Q: The target is the oxalurate catabolism protein HpxZ from Pantoea.

Target sequence: MIFEEINIPTVISEVTSAFNRYQEALEKNDIAVLDELFWHDSRTVRFGINENLYGIEQIRQFRRVRLSNQSDRILYNTIINTFGYNYAVCCTEFTQRKIENTGRQQQTWVKMPFGWRIVAAQVSLINY

Starting minibinder sequence: MDERLFAQLSPEQQDAVRANRASIKRIKDLDRRKAIALKVAEKFGLDPGDQPFESVLIQVILER

Folding the sequences together gives this model.
Amino acid sequence: MIFEEINIPTVISEVTSAFNRYQEALEKNDIAVLDELFWHDSRTVRFGINENLYGIEQIRQFRRVRLSNQSDRILYNTIINTFGYNYAVCCTEFTQRKIENTGRQQQTWVKMPFGWRIVAAQVSLINY
Amino acid sequence: MDERLFAQLSPEQQDAVRANRASIKRIKDLDRRKAIALKVAEKFGLDPGDQPFESVLIQVILER
Repeated sequence: MIFEEINIPTVISEVTSAFNRYQEALEKNDIAVLDELFWHDSRTVRFGINENLYGIEQIRQFRRVRLSNQSDRILYNTIINTFGYNYAVCCTEFTQRKIENTGRQQQTWVKMPFGWRIVAAQVSLINY
Repeated sequence: MDERLFAQLSPEQQDAVRANRASIKRIKDLDRRKAIALKVAEKFGLDPGDQPFESVLIQVILER
């Protein structure tokens, strides 16, 4: 990776659009779009606040049995960095009405032939 | 079930889990387990979306 290939404006724009589409799906509780934007592979990982999910099937099962939605999540301090044309990291802090502590989301995005997909995700809370 | 997480629940939330965990486990269908877990929370006057209560309920739903 050379210096000129970091945060190329057109790549930033593509990833920002994908990130925003994911956040809109969270707001609308659009399960189909949330599923579409995760990499459909056994190697995809999502570490949640209280669960570790290995592979797309565990991620789908979690979404199926989840008892709440994240429609009231407010993002702040969002940072998007791209490396080359096909790799990105999206980080953000968040608040949510039923969560007292500040939350953090981190997502690794890869551009697949069919578009940008999350290959790894983490959500955590700051412990005070 | 994660015992550290369970320990963080209120007494009322713990009671709801203890009283219903075995009954939920007997059901094979995850959609039915979820529906029962939601009814349990409603019966006890609890919000199933409150953390960490939601996380414990999900663990109960997914138990084999």

All structures and binding changes here are computed predictions, not observations.

What does tyrosine in place of the binder's Asp31 do?

A: Predicted affinity falls sharply, so the starting design remains the parent sequence. Asp31, in helix 3, forms a salt bridge with the target's Arg64, whereas the tyrosine candidate cannot be placed reliably. The ring may be too bulky here.

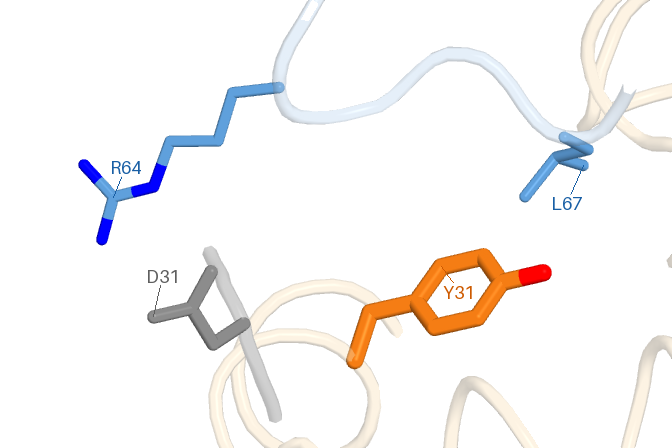
Tyrosine in place of Asp31, overlaid on the parent's pose near Arg64 and Leu67, with the old side chain gray, the new one orange and target residues blue. In every panel, a dashed line is a polar contact in that particular model; the description keeps to bonds found in a majority of the models.

Q: What about methionine in place of Leu30 and phenylalanine in place of Leu62?

A: The calculation strongly disfavors the pair, which is dropped. Both leucines, in helices 3 and 4, rest against the target's Gln61 and Val65, and the candidate has no dependable binding mode. Shape may matter here beyond hydrophobicity, though either substitution could be responsible.

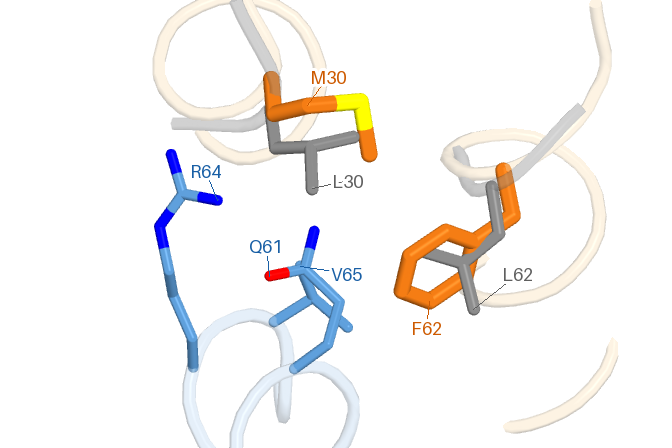
Methionine at 30 and phenylalanine at 62, with the target's Gln61, Arg64 and Val65.

Q: And asparagine in place of Asp31?

A: Predicted affinity rises, and this becomes the parent sequence. The salt bridge to the target's Arg64 disappears with no lasting contact replacing it, so the contacts do not explain the gain. Losing that bridge is therefore unlikely to account for the tyrosine result.

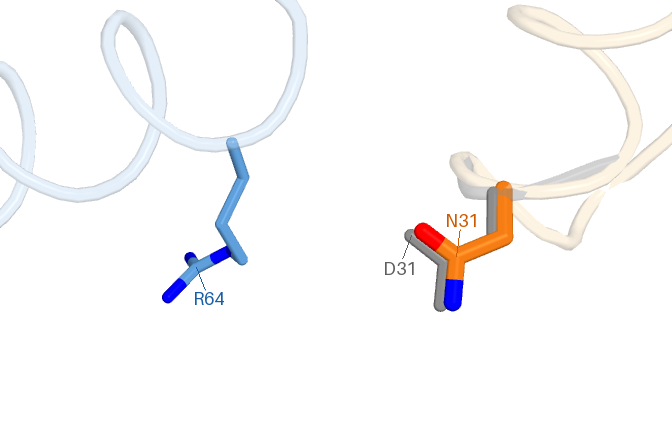
Asparagine in place of Asp31, beside the target's Arg64.

Q: How do glutamine in place of Gly49, proline in place of Gln51 and valine in place of Ile58 fare?

A: The predicted effect is positive, and all three are kept. In the binder's loop, Gln49 lies against the target's Ser68 and Lys98, where glycine only grazed Ser68. Position 51 trades a hydrogen bond to the target's Asn50 for packing against Lys98, while Val58 in helix 4 still meets Phe62. The binder's Asp50 gains a salt bridge to Lys98, and its Glu54 loses a hydrogen bond to the Ser68 backbone. Closer engagement of Lys98 may be the benefit.

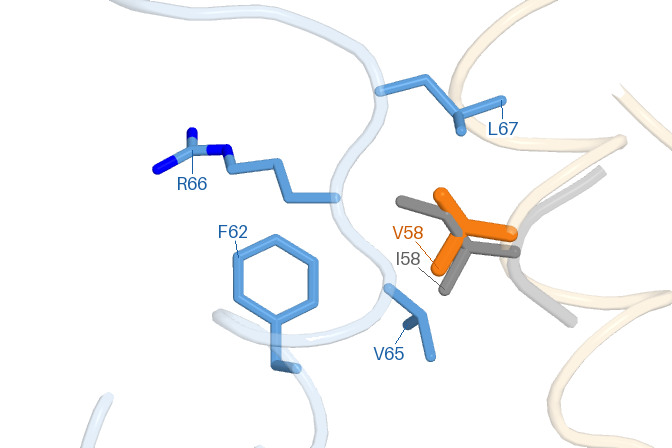
Valine in place of Ile58, with the target's Phe62, Val65, Arg66 and Leu67.

Q: Next, tyrosine in place of Gln49 and aspartate in place of Ser55?

A: This candidate is far inferior by the score and is discarded. Tyr49 touches the target's Leu67 and Ser68, giving up Lys98. Asp55, in helix 4, preserves serine's hydrogen bond and packing with the target's Asn50 but puts negative charge near its Glu51. Repulsion may contribute to the loss, although the binder's Glu54 regains its bond to the Ser68 backbone.

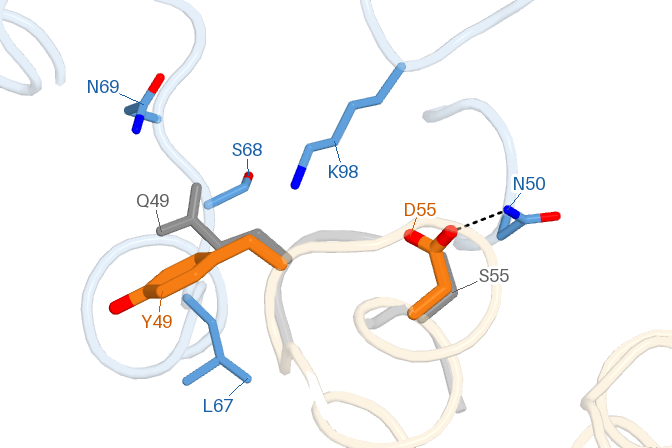
Tyrosine at 49 and aspartate at 55, with the target's Asn50, Leu67, Ser68, Asn69 and Lys98.

Q: What follows from glutamate in place of Leu30 and alanine in place of Asp50?

A: Predicted affinity is much lower, and the parent sequence stands. No trustworthy pose emerges. A charge replaces the leucine covering the target's Gln61 and Val65, and alanine cannot make the salt bridge to Lys98; either could be costly.

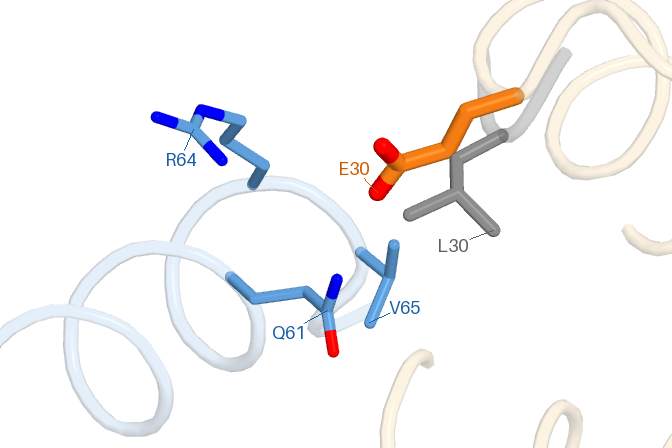
Glutamate in place of Leu30, overlaid on the parent's pose near the target's Gln61, Arg64 and Val65.

Q: And phenylalanine in place of Asn20 with tryptophan in place of Ser55?

A: The calculation favors this candidate, making it the parent sequence. Position 20, in helix 2, makes no persistent target contact before or after. Trp55 gives up serine's hydrogen bond but spreads across the target's Ile49, Asn50 and Leu125. Covering that partly hydrophobic surface is the likelier source of the gain, though it is not isolated.

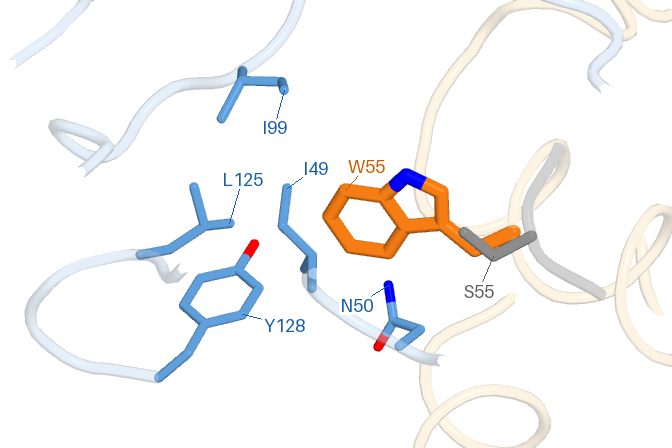
Tryptophan in place of Ser55, with the target's Ile49, Asn50, Ile99, Leu125 and Tyr128.

Q: What about leucine in place of Asp15 and asparagine in place of Gln59?

A: Predicted affinity is essentially unchanged, and neither is adopted. Position 15, in helix 2, stays out of steady contact. Shortening residue 59 in helix 4 removes a faint touch on the target's Asn50, while the binder's Gln8 gains a hydrogen bond to Tyr128. These differences seem peripheral.

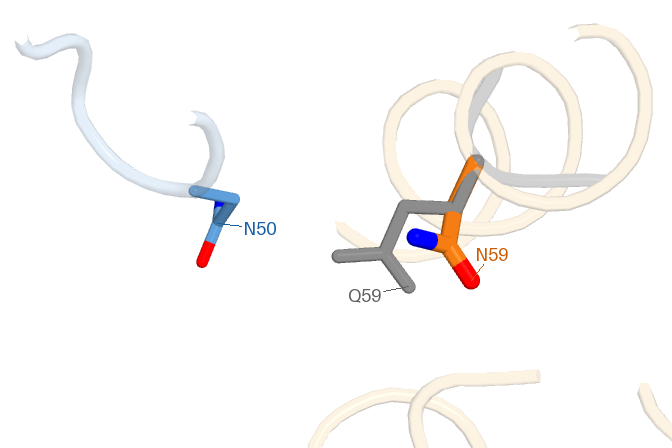
Asparagine in place of Gln59, near the target's Asn50.

Q: How about glutamine in place of Lys34, glycine in place of Gln49 and glutamate in place of Leu57?

A: The predicted effect is strongly negative, so all are dropped. The candidate's placement is uncertain. In the parent sequence, Lys34 of helix 3 hydrogen-bonds to the backbone of the target's Arg64 and Arg66 and lies along Val65 and Leu67. Gln49 touches Ser68, and Leu57 of helix 4 meets Leu67. Disturbing the nonpolar cover of Leu67 is one plausible cause.

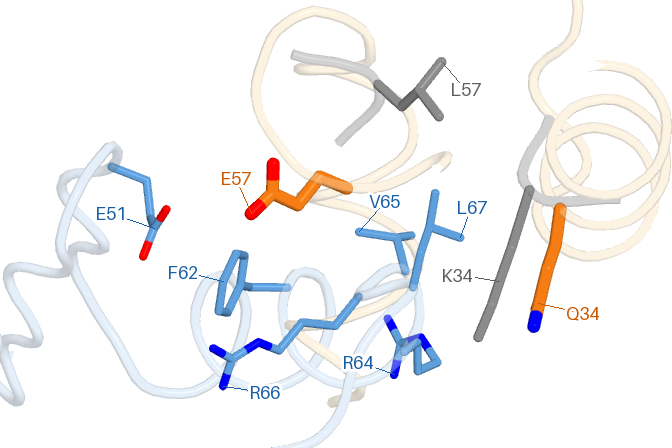
Glutamine at 34 and glutamate at 57, overlaid on the parent's pose near the target's Glu51, Phe62 and Arg64 through Leu67.

Q: What does phenylalanine in place of Ile61 do?

A: Predicted affinity drops steeply, and isoleucine stays. From helix 4 it fits against the target's Val65 and Leu67, but phenylalanine yields no convincing pose. There may be too little room for a rigid ring.

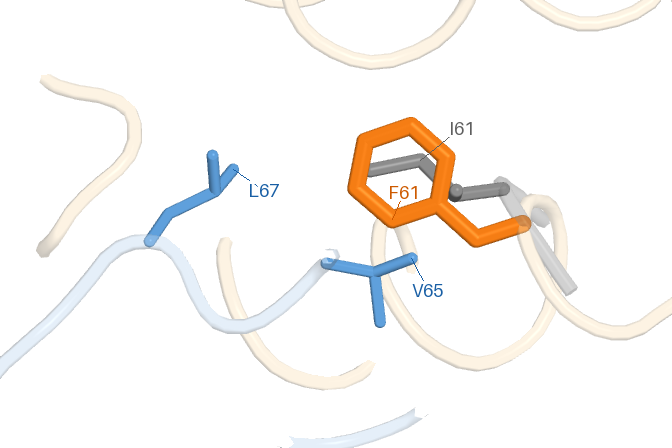
Phenylalanine in place of Ile61, with the target's Val65 and Leu67.

Q: And aspartate in place of Asn31 with asparagine in place of Gln59?

A: The predicted effect is neutral, leaving the parent sequence as it is. The salt bridge to the target's Arg64 returns, and the light contact with its Asn50 goes. The bridge again brings no evident benefit, although asparagine's earlier advantage is not apparent in this combination.

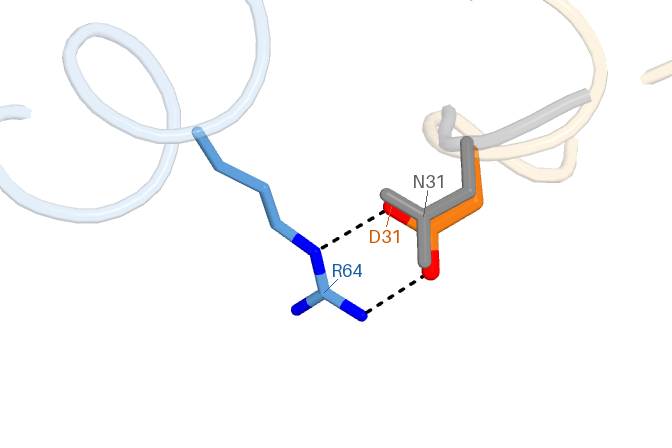
Aspartate in place of Asn31, beside the target's Arg64.

Q: What of asparagine in place of both Leu30 and Pro51?

A: The pair is heavily disfavored by the calculation and set aside. Asn30 still touches the target's Val65 but loses Gln61. Asn51 exchanges proline's packing on Lys98 for a hydrogen bond to its backbone. That bond may not repay the lost nonpolar contact or loop rigidity.

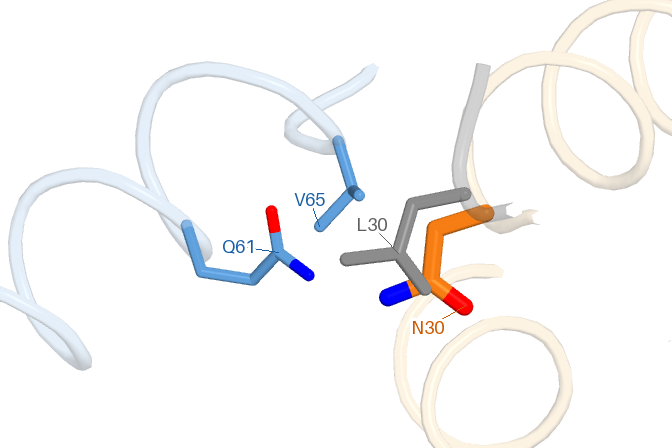
Asparagine in place of Leu30, with the target's Gln61 and Val65.

Q: Next, alanine in place of Leu5 and glutamine in place of Asp47?

A: Predicted affinity is far lower, and neither is retained. Position 5, in helix 1, loses a marginal contact with the target's Asn50, and loop position 47 loses its salt bridge to Lys98. The binder's Asp50 and Pro51 also release Lys98, and Leu30 leaves Gln61. New contacts with the target's Glu51, Leu67 and Ser68 apparently do not compensate, suggesting that Asp47 anchors the loop.

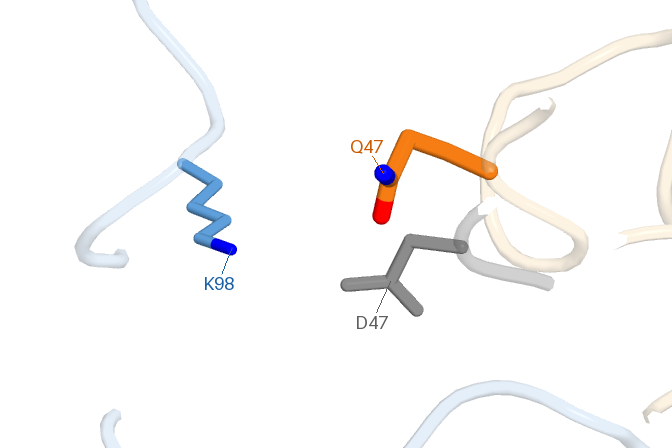
Glutamine in place of Asp47, near the target's Lys98.

Q: How do tryptophan in place of Pro51 and glutamine in place of Glu54 fare?

A: By the score they are far inferior, and both are discarded. The complex cannot be modelled with confidence. Pro51 normally meets the target's Lys98, while Glu54 in helix 4 packs against and hydrogen-bonds to the Leu67 backbone and Ser68. Bulk in the loop or weaker hydrogen bonding from a neutral amide could be responsible.

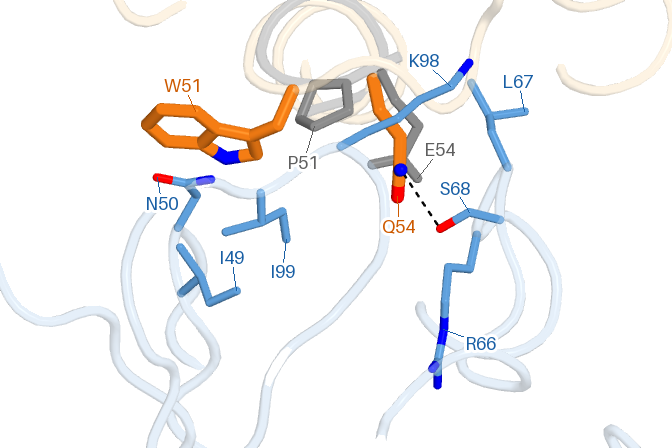
Tryptophan at 51 and glutamine at 54, with the target's Ile49, Asn50, Arg66, Leu67, Ser68, Lys98 and Ile99.

Q: And glutamine in place of Lys34 with valine in place of Trp55?

A: The predicted effect is large and negative, so the parent sequence holds. Gln34 keeps the backbone hydrogen bonds and the contact with the target's Leu67 but loses Val65. Val55 reaches only Asn50, abandoning Ile49 and Leu125. Although the binder's Val58 picks up Arg66, both shorter side chains cover less hydrophobic surface, which may explain the loss.

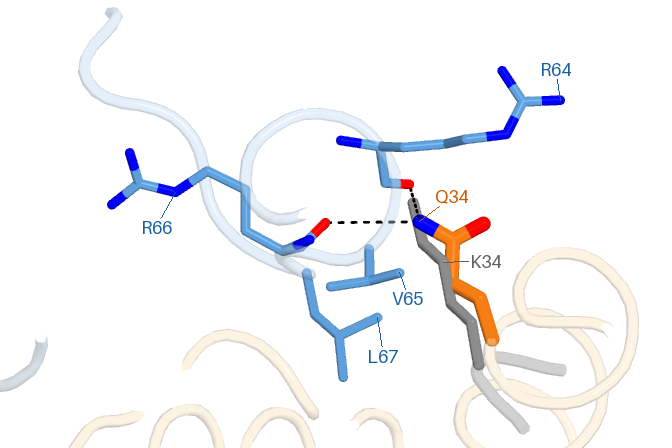
Glutamine in place of Lys34, with the target's Arg64, Val65, Arg66 and Leu67.

Q: What about threonine in place of Gln49 and alanine in place of Ile61?

A: Predicted affinity is higher, and this becomes the parent sequence. Thr49 stays against the target's Ser68 and adds a hydrogen bond to Lys98. Ala61 keeps Val65 but leaves Leu67, which the binder's Ala37 now touches. Leu30 and Asn31 settle against the target's Arg64, while Lys34 loses its bond to that residue's backbone. The new hydrogen bond or a closer seating of helix 3 could each help.

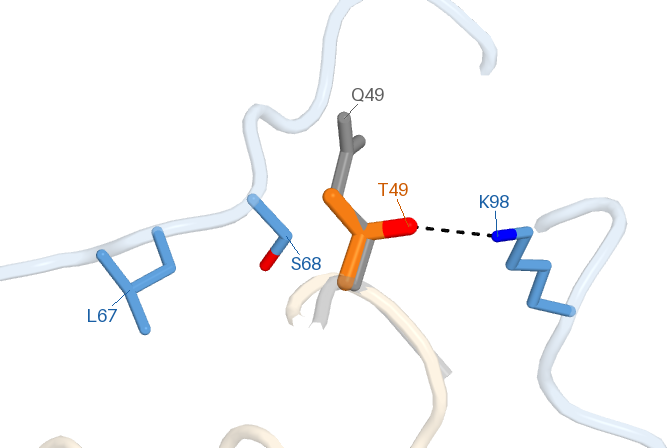
Threonine in place of Gln49, with the target's Leu67, Ser68 and Lys98.

Q: What does phenylalanine in place of Leu5 do?

A: Predicted affinity falls markedly, and leucine stays. The ring keeps the contact with the target's Asn50 and adds Tyr128, and the binder's Trp55 gains a backbone hydrogen bond with Asn50. These added contacts leave the loss unexplained.

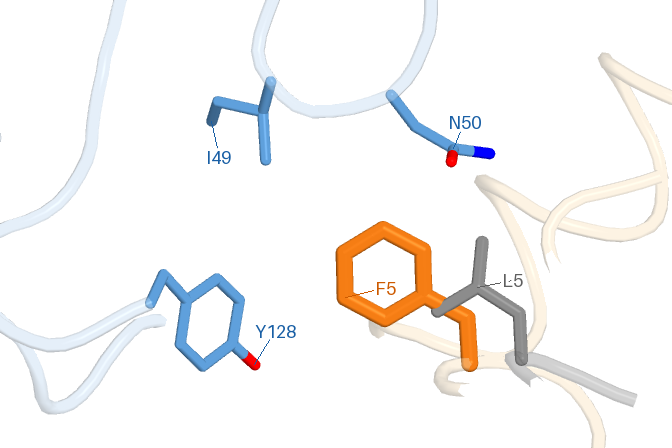
Phenylalanine in place of Leu5, with the target's Ile49, Asn50 and Tyr128.

Q: And histidine in place of Leu30, aspartate in place of Lys34 and isoleucine in place of Trp55?

A: The calculation strongly disfavors them, and none is kept. No reliable pose is found. Leu30 covers the target's Gln61, Arg64 and Val65; Lys34 spans Val65 to Leu67; and Trp55 covers Ile49, Asn50, Leu125 and Tyr128. Aspartate cannot donate lysine's hydrogen bond to the Arg66 backbone, but any of these substitutions could be damaging.

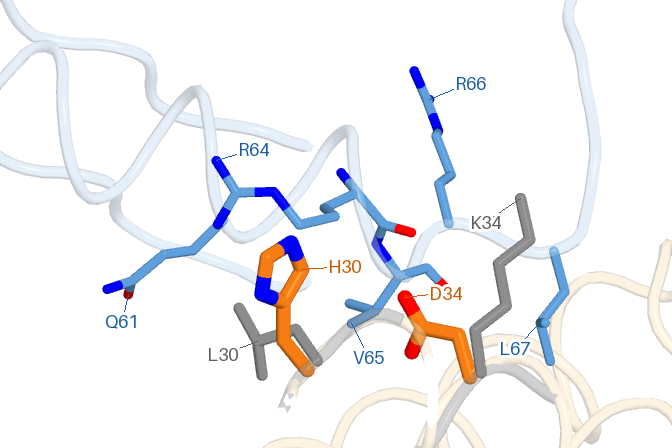
Histidine at 30 and aspartate at 34, overlaid on the parent's pose near the target's Gln61 and Arg64 through Leu67.

Q: Which design is best overall?

A: The candidate carrying Phe20, Asn31, Thr49, Pro51, Trp55, Val58 and Ala61. Its predicted affinity is far higher than the starting design's, and its interface is modelled confidently.

Final sequence: MDERLFAQLSPEQQDAVRAFRASIKRIKDLNRRKAIALKVAEKFGLDPTDPPFEWVLVQVALER

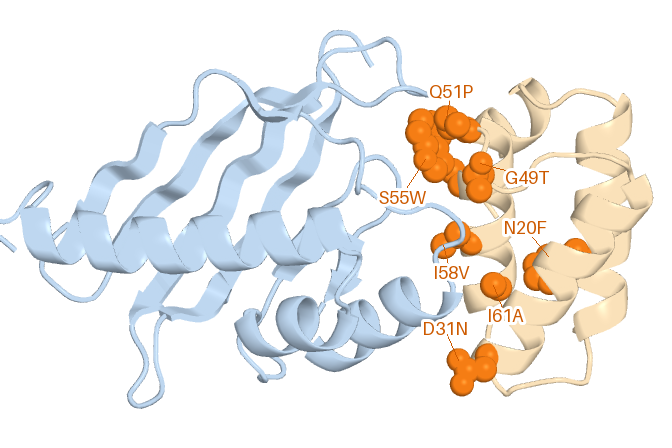
The final complex, with the target pale blue, the binder pale orange and side chains that differ from the start as orange spheres.

Q: What does this target want from a binder?

A: The predictions favor compact nonpolar packing around the target's Phe62, Val65 and Leu67, supplied by the binder's Leu30, Ala37, Leu38, Leu57, Val58, Ala61 and Leu62. Lys34 and Glu54 add hydrogen bonds along the target's Arg66 to Ser68. The target's Lys98 suits a loop with acidic side chains at 47 and 50, a small hydroxyl at 49 and proline at 51. A broad aromatic at 55 covers the target's Ile49, Asn50, Leu125 and Tyr128, while a small neutral amide suffices at 31.

The predictions argue against aromatic rings at 5, 31 and 61, each tested alone. On evidence from combined substitutions only, they also discourage replacing Leu30, shortening Lys34, removing the loop's acids, or putting an acidic or smaller hydrophobic side chain at 55.